The target is a bacterial uracil-DNA glycosylase-like domain-containing protein.

Target sequence: MPAASLTSLVAQVRQCQLCQHALPHGVNPVIQIDPLARILIAGQAPGLAVHKSGIPFDDKSGDRLRDWLGIDKDTLYDPKQIAILPMGFCYPGKGKNGDLAPMKMCAQTWRQPLLNHLTDVKLTLLIGKYAQDYHLPNRQQTLTETVKDWRNLPSGIIALPHPSPRNNIWLAKNPWFAEDLLPVIKSTVQNILHA

Starting nanobody, numbered sequentially along the chain: QVQLQESGGGLVQAGGSLRLSCAASGNTIRLYSVGWYRQAPGKEREFVAGIVGDETNYADSVKGRFTISRDNAKNTVYLQMNSLKPEDTAVYYCAAKSLTTGSDYWGQGTQVTVSS

In silico complex, binder last:
């Protein structure tokens, strides 16, 4: 019963046009979800390349994300292992310092109904401030503080900065991320996917 | 189930300003995503600016010059157009999409002419 209900919900998501008149590049919802998924990637929103291809993380950010998690493309795109639900499913357009924020209407409309179908998830990866704000609503810390505080986050939650090449300065300023946290992430992901 | 009436167009010299209004009747505009489009003679209709909830977006060609806003008490969406250029000359249309039904509604348009 949940799988049939999720199938209908996904079809509605893929046909969604609610933000059409506020999106300069039109609508193209991009998600990956299956009730068997054991890892949830809570991303920010599709970039322009993903908007054009329709393939989540089919860009340089995706290359870095796969490297961070220690997985290949076959693994990332297996919906029965990994769900990918950005905070906004459509490309929001470009601002002065990168892409605009995800459309809040998207999560308000779709996120909780979709999450209700993910009963097997063991790890949720919160990529960037918007996913962290939604999934950690009592958060008082900055993004950097939240990522660094991984030992104290709720069970099954790890926060990440965005894997975009635009974050190279952040990575250089925070070497503890690669030295201390990435090995934990790779081990956790490996253990979940091979359990 | 909503009717949209644009107003505020007219003739203005380059560098001038205009404020377009999209007055809604028949339902509350806050239940809609709303966009402004424009169509110059011989060209396809193009997106100008949009608003849904508290979030706004703009075409690259108007960023920094145009501002979209909504006044729920007046049931109206505005497009403030500053630093107007001759290439902004077009018929401007307001469009609304219901956030509950997905139904799409369009106004009749208002002419904006920017003289050099």
């Amino acid at each position: 019963m949940p799988a049939a209900s999720l199938t209908s919900l996904v079809a509605q998501v893929r046909q969604c046009q609610l933000c059409q008149h506020a999106l300069p590049h039109g609508v193209n919802p991009v998600i990956q979800i299956d009730p068997l998924a054991r890892i949830l990637i809570a991303g920010q929103a599709p970039g322009l390349a993903v908007h054009k291809s329709g393939i989540p993380f089919d860009d340089k950010s995706g290359d870095r994300l796969r490297d961070w998690l220690g997985i290949d493309k076959d693994t990332l795109y297996d919906p029965k292992q990994i769900a990918i639900l950005p905070m906004g499913f459509c490309y929001p357009g470009k601002g002065k310092n990168g892409d605009l924020a995800p459309m809040k209407m998207c999560a308000q409309t779709w996120r909780q109904p979709l999450l209700n179908h993910l009963t097997d998830v063991k790890l949720t990866l919160l990529i960037g401030k918007y996913a962290q704000d939604y999934h950690l609503p009592n958060r008082q810390q900055t993004l950097t503080e939240t990522v660094k505080d991984w030992r104290n986050l709720p069970s099954g939650i790890i926060a990440l900065p965005h894997p975009s090449p635009r974050n190279n300065i952040w990575l250089a300023k925070n070497p503890w991320f690669a030295e201390d946290l990435l090995p934990v992430i790779k081990s956790t992901v490996q253990n979940i996917l091979h359990a | 189930q909503v009717q949209l009436q644009e107003s505020g167009g007219g003739l203005v010299q380059a560098g001038g300003s205009l404020r377009l209004s999209c007055a809604a009747s028949g339902n509350t505009i806050r239940l809609y995503s709303v966009g402004w489009y424009r169509q110059a003679p011989g060209k396809e209709r193009e997106f100008v600016a949009g608003i849904v909830g508290d979030e706004t977006n703009y075409a690259d060609s108007v960023k920094g010059r145009f501002t979209i806003s909504r006044d729920n008490a007046k049931n109206t969406v505005y497009l403030q157009m500053n630093s107007l250029k001759p290439e902004d000359t077009a018929v401007y249309y307001c469009a609304a999409k219901s956030l509950t039904t997905g139904s799409d509604y369009w106004g009749q348009g208002t002419q904006v002419t920017v003289s050099s």

All structures here are computed, and every effect on binding is predicted from them rather than measured.

The first trial, K97F, changes a lysine in the binder's CDR3 that lies against target Q17 and Q20. The variant is predicted to bind far more weakly than the starting design, which remains the incumbent. It has no reliable placement on the target, perhaps because a rigid ring suits these glutamines less than a flexible, polar-tipped chain.

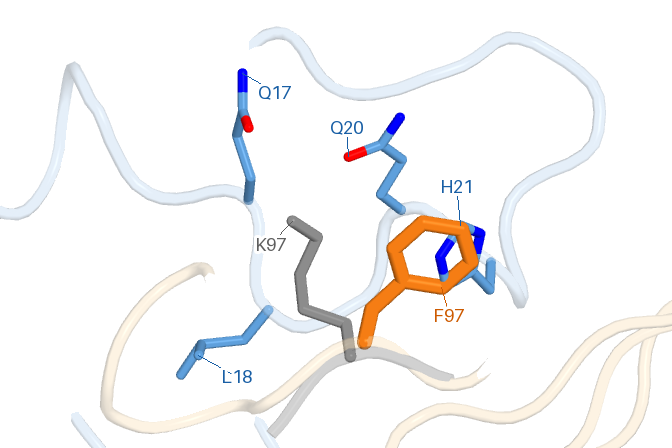
K97F is laid onto the earlier pose, with the old side chain gray, the new one orange, and target Q17, L18, Q20 and H21 blue. Only one of the repeated predictions is pictured each time, with dashes for its possible hydrogen bonds; only those that persist from model to model count as bonds in the text.

In CDR2, V52T alters a valine that contacts target A22 and M105. Predicted binding is much weaker, and the pose becomes uncertain. Threonine is close to valine in size, so the likely cost is a hydroxyl at a nonpolar contact.

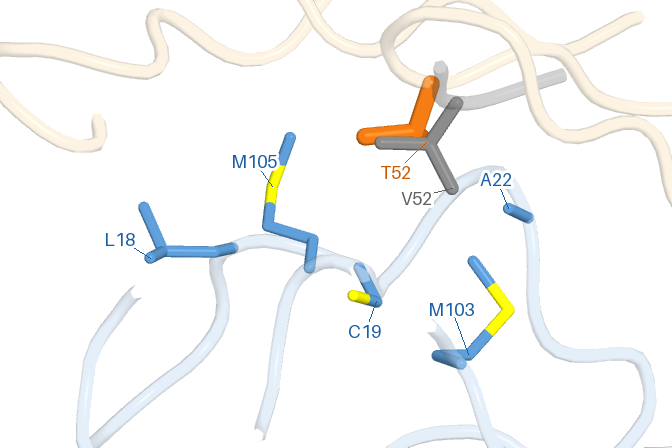
V52T is shown with target L18, C19, A22, M103 and M105.

S33L replaces a CDR1 serine that hydrogen-bonds to the backbone of target L18. This design is expected to bind far more weakly. No dependable complex emerges, and leucine may be too bulky so near the target loop.

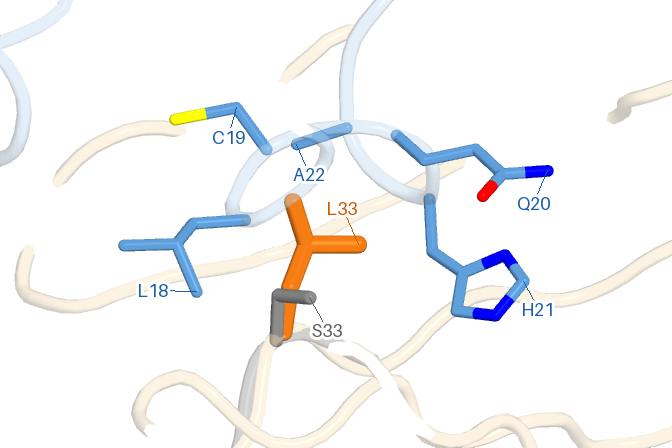
S33L is overlaid on the earlier pose beside target L18 through A22.

S98A removes the hydroxyl from a CDR3 residue that only grazes target L18. The variant is predicted to bind more weakly. Alanine grazes L18 in the same way, so the contacts do not explain the loss.

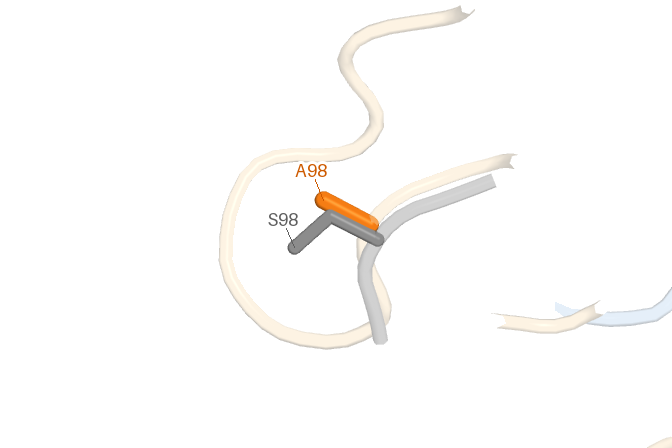
S98A is shown with no target residue near enough to draw.

S33R/Y58N changes both the serine bonded to target L18 and a CDR2 tyrosine that brushes target P24. Modelled binding weakens greatly, and the binder's position is unresolved. Crowding by arginine would agree with the leucine result, although neither change is tested alone.

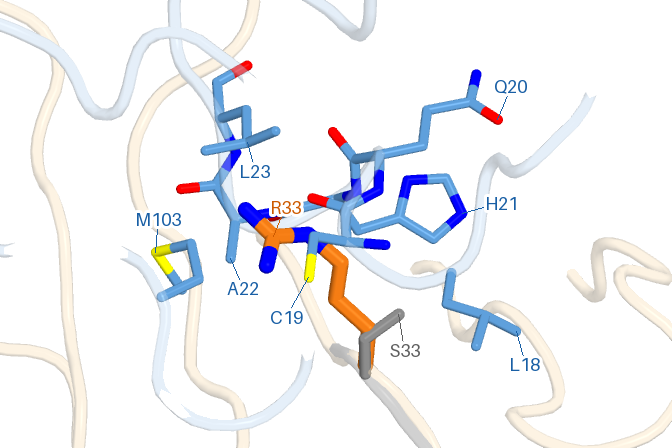
S33R is laid onto the earlier pose near target L18 through L23 and M103.

Two neighbours of target H21 change in V34F/D104N: the CDR1 valine touches it lightly, and the CDR3 aspartate hydrogen-bonds to it. The pair is predicted to bind much more weakly, without a trustworthy pose. A neutral amide may be a poorer partner for histidine, but the added ring could equally disturb the binder.

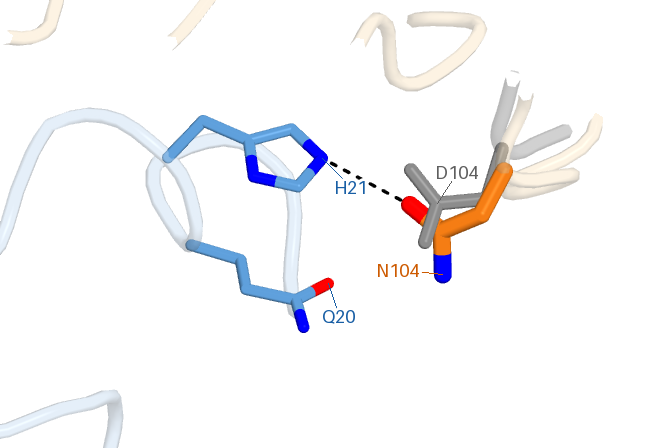
D104N appears beside target Q20 and H21.

D104P changes only the aspartate bonded to target H21. Binding is computed to be far weaker, and no new contacts can be assigned. Proline lacks the carboxylate and constrains the backbone, either of which could account for this.

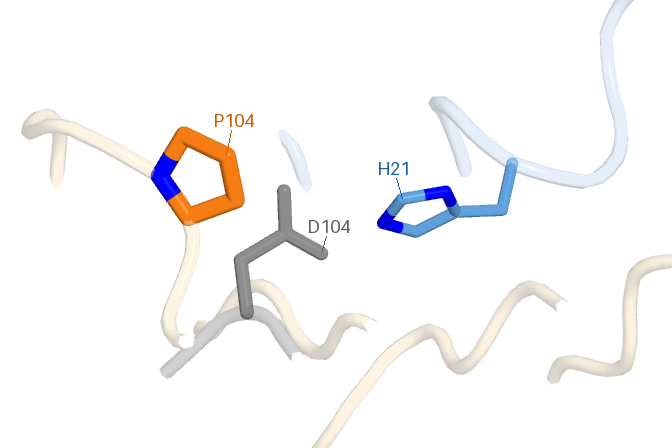
D104P is shown next to target H21.

S33G removes the serine side chain that bonds to the backbone of target L18. This variant is predicted to bind more tightly and becomes the incumbent. Glycine gives up that bond and only skims target H21. Together with the leucine and arginine variants, this suggests that room for the target loop matters more here than the hydrogen bond.

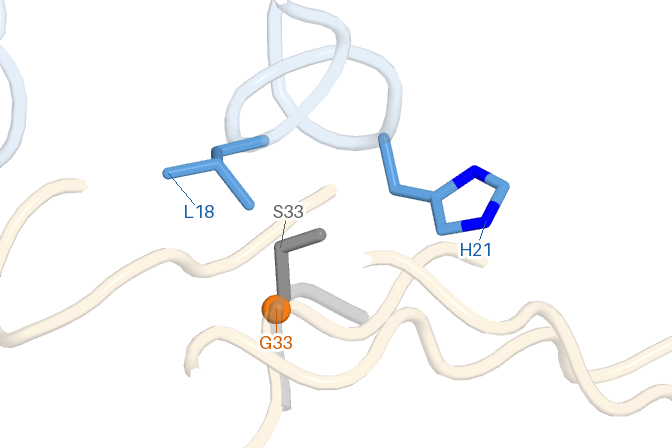
S33G is shown with target L18 and H21.

With G33 carried forward, G50Y changes a CDR2 glycine in marginal contact with target H21 and A22. The design is expected to bind far more weakly than the incumbent. Its placement is unreliable, plausibly because the ring fills space that the target loop needs.

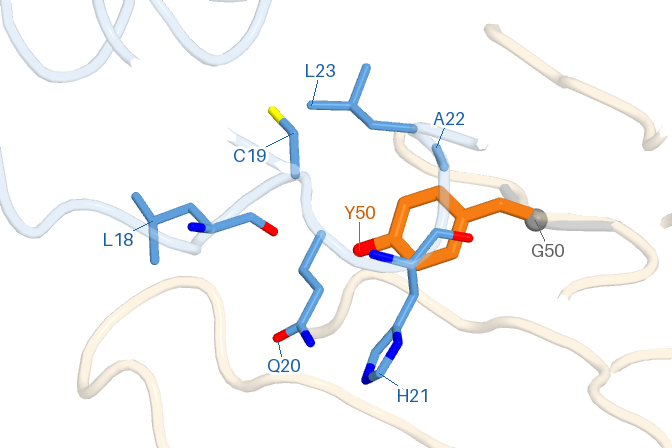
G50Y is superimposed on the earlier pose beside target L18 through L23.

E55Y/K97F introduces two aromatic residues. Binder E55, in CDR2, rests on target M103 and K104 and hydrogen-bonds to the K104 backbone, while binder K97 now lies along target Q17, L18 and Q20 and bonds to Q20. Predicted binding is far weaker, with no well-defined complex. K97F alone has a similar effect on the starting design, so little can be concluded about tyrosine at 55.

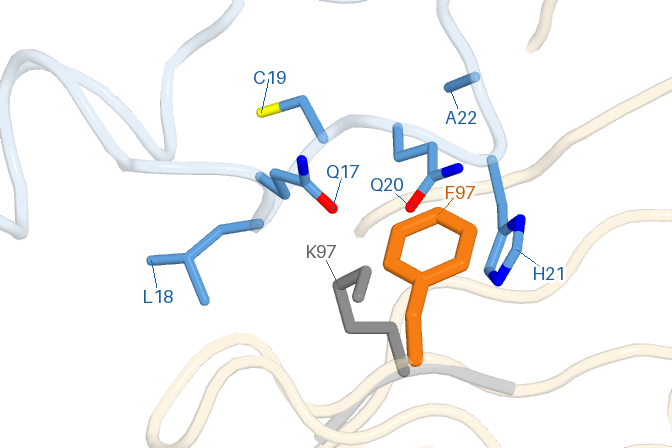
K97F is laid onto the earlier pose near target Q17 through A22.

K97N puts a short amide in place of the lysine that spans target Q17, L18 and Q20. The variant is predicted to bind much more weakly and cannot be placed with confidence. Since neither asparagine nor phenylalanine substitutes, the position probably needs lysine's flexible reach, its charge, or both.

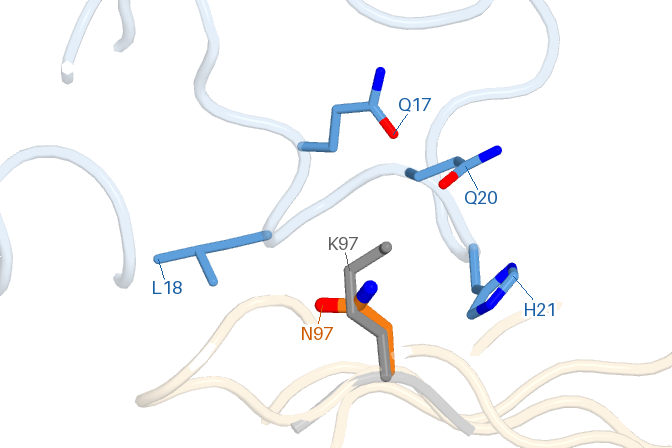
K97N is overlaid on the earlier pose with target Q17, L18, Q20 and H21.

N57W/D104Q changes the aspartate bonded to target H21 along with N57 in CDR2, which contacts target A22 and P24 and bonds to the backbones of A22 and P92. Computed binding is far weaker, and the pose is in doubt. Tryptophan's rigid bulk may fit poorly, but the lost aspartate could suffice, in line with the other replacements at binder position 104.

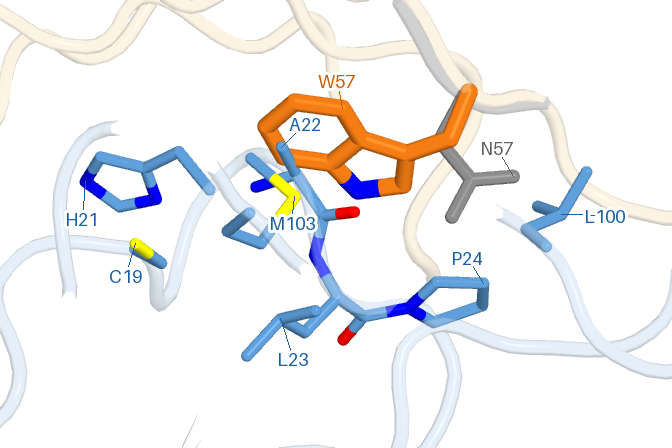
N57W is laid onto the earlier pose among target residues including A22, P24, L100 and M103.

V52I adds one carbon to the valine, which in the incumbent meets target C19, A22, M103 and M105. The design is predicted to bind more tightly and takes over as incumbent. Isoleucine keeps the same partners, although binder N57 no longer rests against target A22. Better filling of a hydrophobic patch would explain both this result and that of V52T.

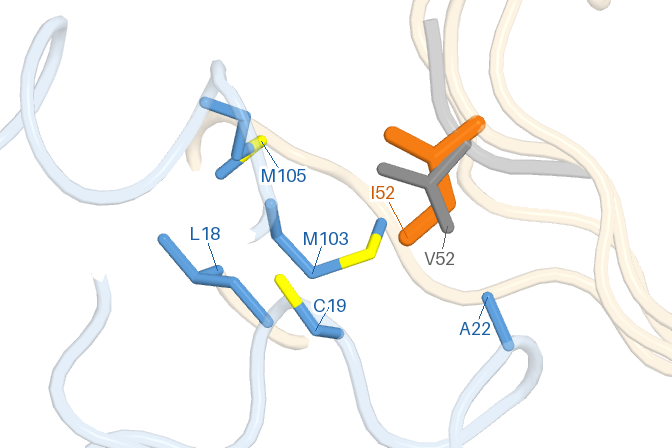
V52I is shown with target L18, C19, A22, M103 and M105.

On the design carrying G33 and I52, E55G removes the glutamate side chain that lies against target M103 and K104 and bonds to the K104 backbone. The variant is expected to bind far more weakly. Glycine makes no persistent contact with the target, which suggests that those interactions matter, though a looser CDR2 could also contribute.

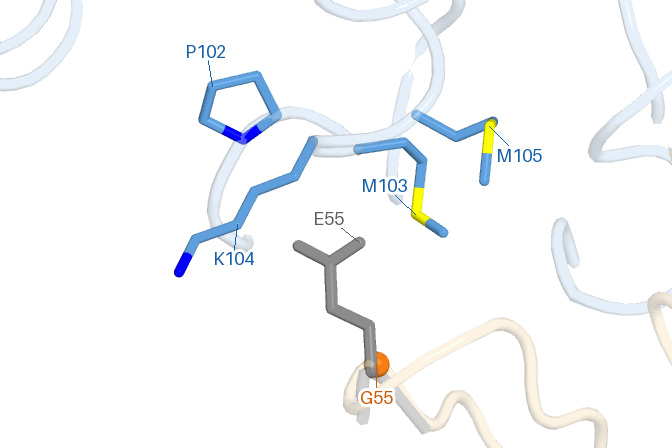
E55G appears beside target P102, M103, K104 and M105.

A96H enlarges a CDR3 alanine that just reaches target H21. Modelled binding is much weaker. The histidine still only brushes H21, but other contacts shift. Binder I52 loses target M103, binder L99 moves from target M105 to L18, and binder K97 bonds to target Q17 instead of Q20. Binder E55 gains a bond to the target M105 backbone. The larger residue appears to distort the fit in ways that the new contacts do not offset.

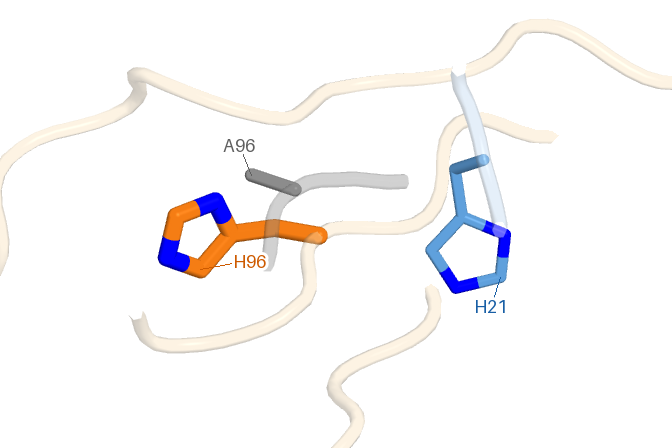
A96H is shown next to target H21.

T28S/N57R changes a CDR1 threonine with no lasting target contact and the CDR2 asparagine that touches target P24 and bonds to the A22 and P92 backbones. The pair is predicted to bind more tightly, and both changes are kept. Arginine lies against target A22, P24 and L100 and bonds to the backbones of P92 and A101, while binder framework W106 gains contact with target H21. A long, flexible chain may reach where tryptophan cannot fit, but no variant separates its effect from that of T28S.

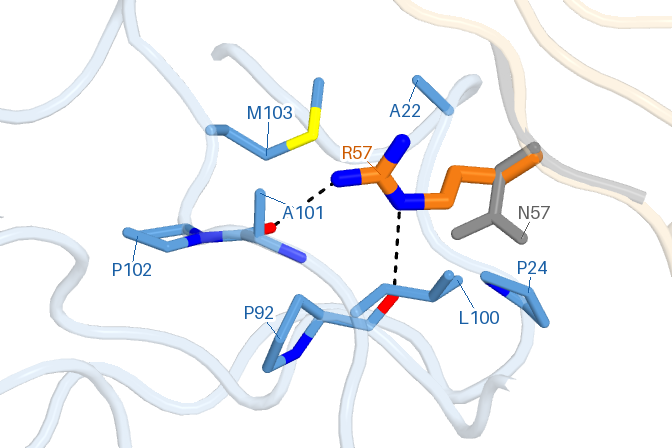
N57R is shown among target residues including A22, P24, P92, L100 and A101.

The best design overall carries T28S/S33G/V52I/N57R. Its interface is confidently modelled, and it is predicted to bind far more tightly than the start.

Final sequence: QVQLQESGGGLVQAGGSLRLSCAASGNSIRLYGVGWYRQAPGKEREFVAGIIGDETRYADSVKGRFTISRDNAKNTVYLQMNSLKPEDTAVYYCAAKSLTTGSDYWGQGTQVTVSS

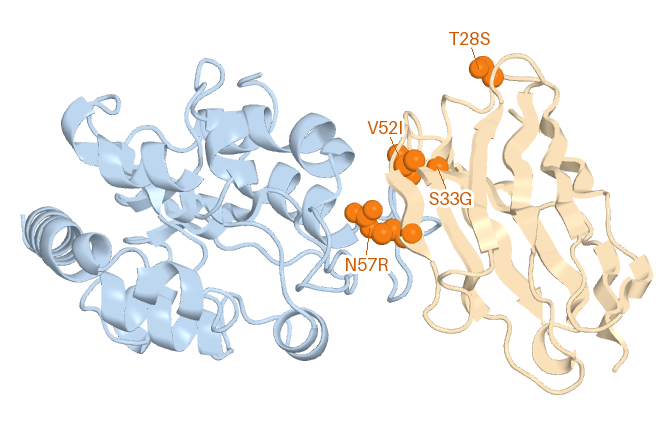
The final complex shows the target in pale blue and the binder in pale orange, with side chains that differ from the start as orange spheres.

The predictions favor a binder that surrounds the target loop from Q17 to P24 while also holding the stretch from L100 to M105. Binder Y37 and D104 hydrogen-bond to target H21, with A95 and W106 alongside. From the binder's framework, F47 covers target A22 to P24 and K63 bonds to the target K94 backbone, although neither is varied here.

Among the binder positions tested, the predictions favor hydrophobic isoleucine at 52, glutamate at 55, lysine at 97, serine at 98 and aspartate at 104, with arginine at 57 supported only as part of a pair. Positions 33, 50 and 96 appear to need very small side chains. The changes to avoid, on this computed evidence, are added bulk at those small positions, polarity at 52, and loss of the charged side chains at 55, 97 and 104.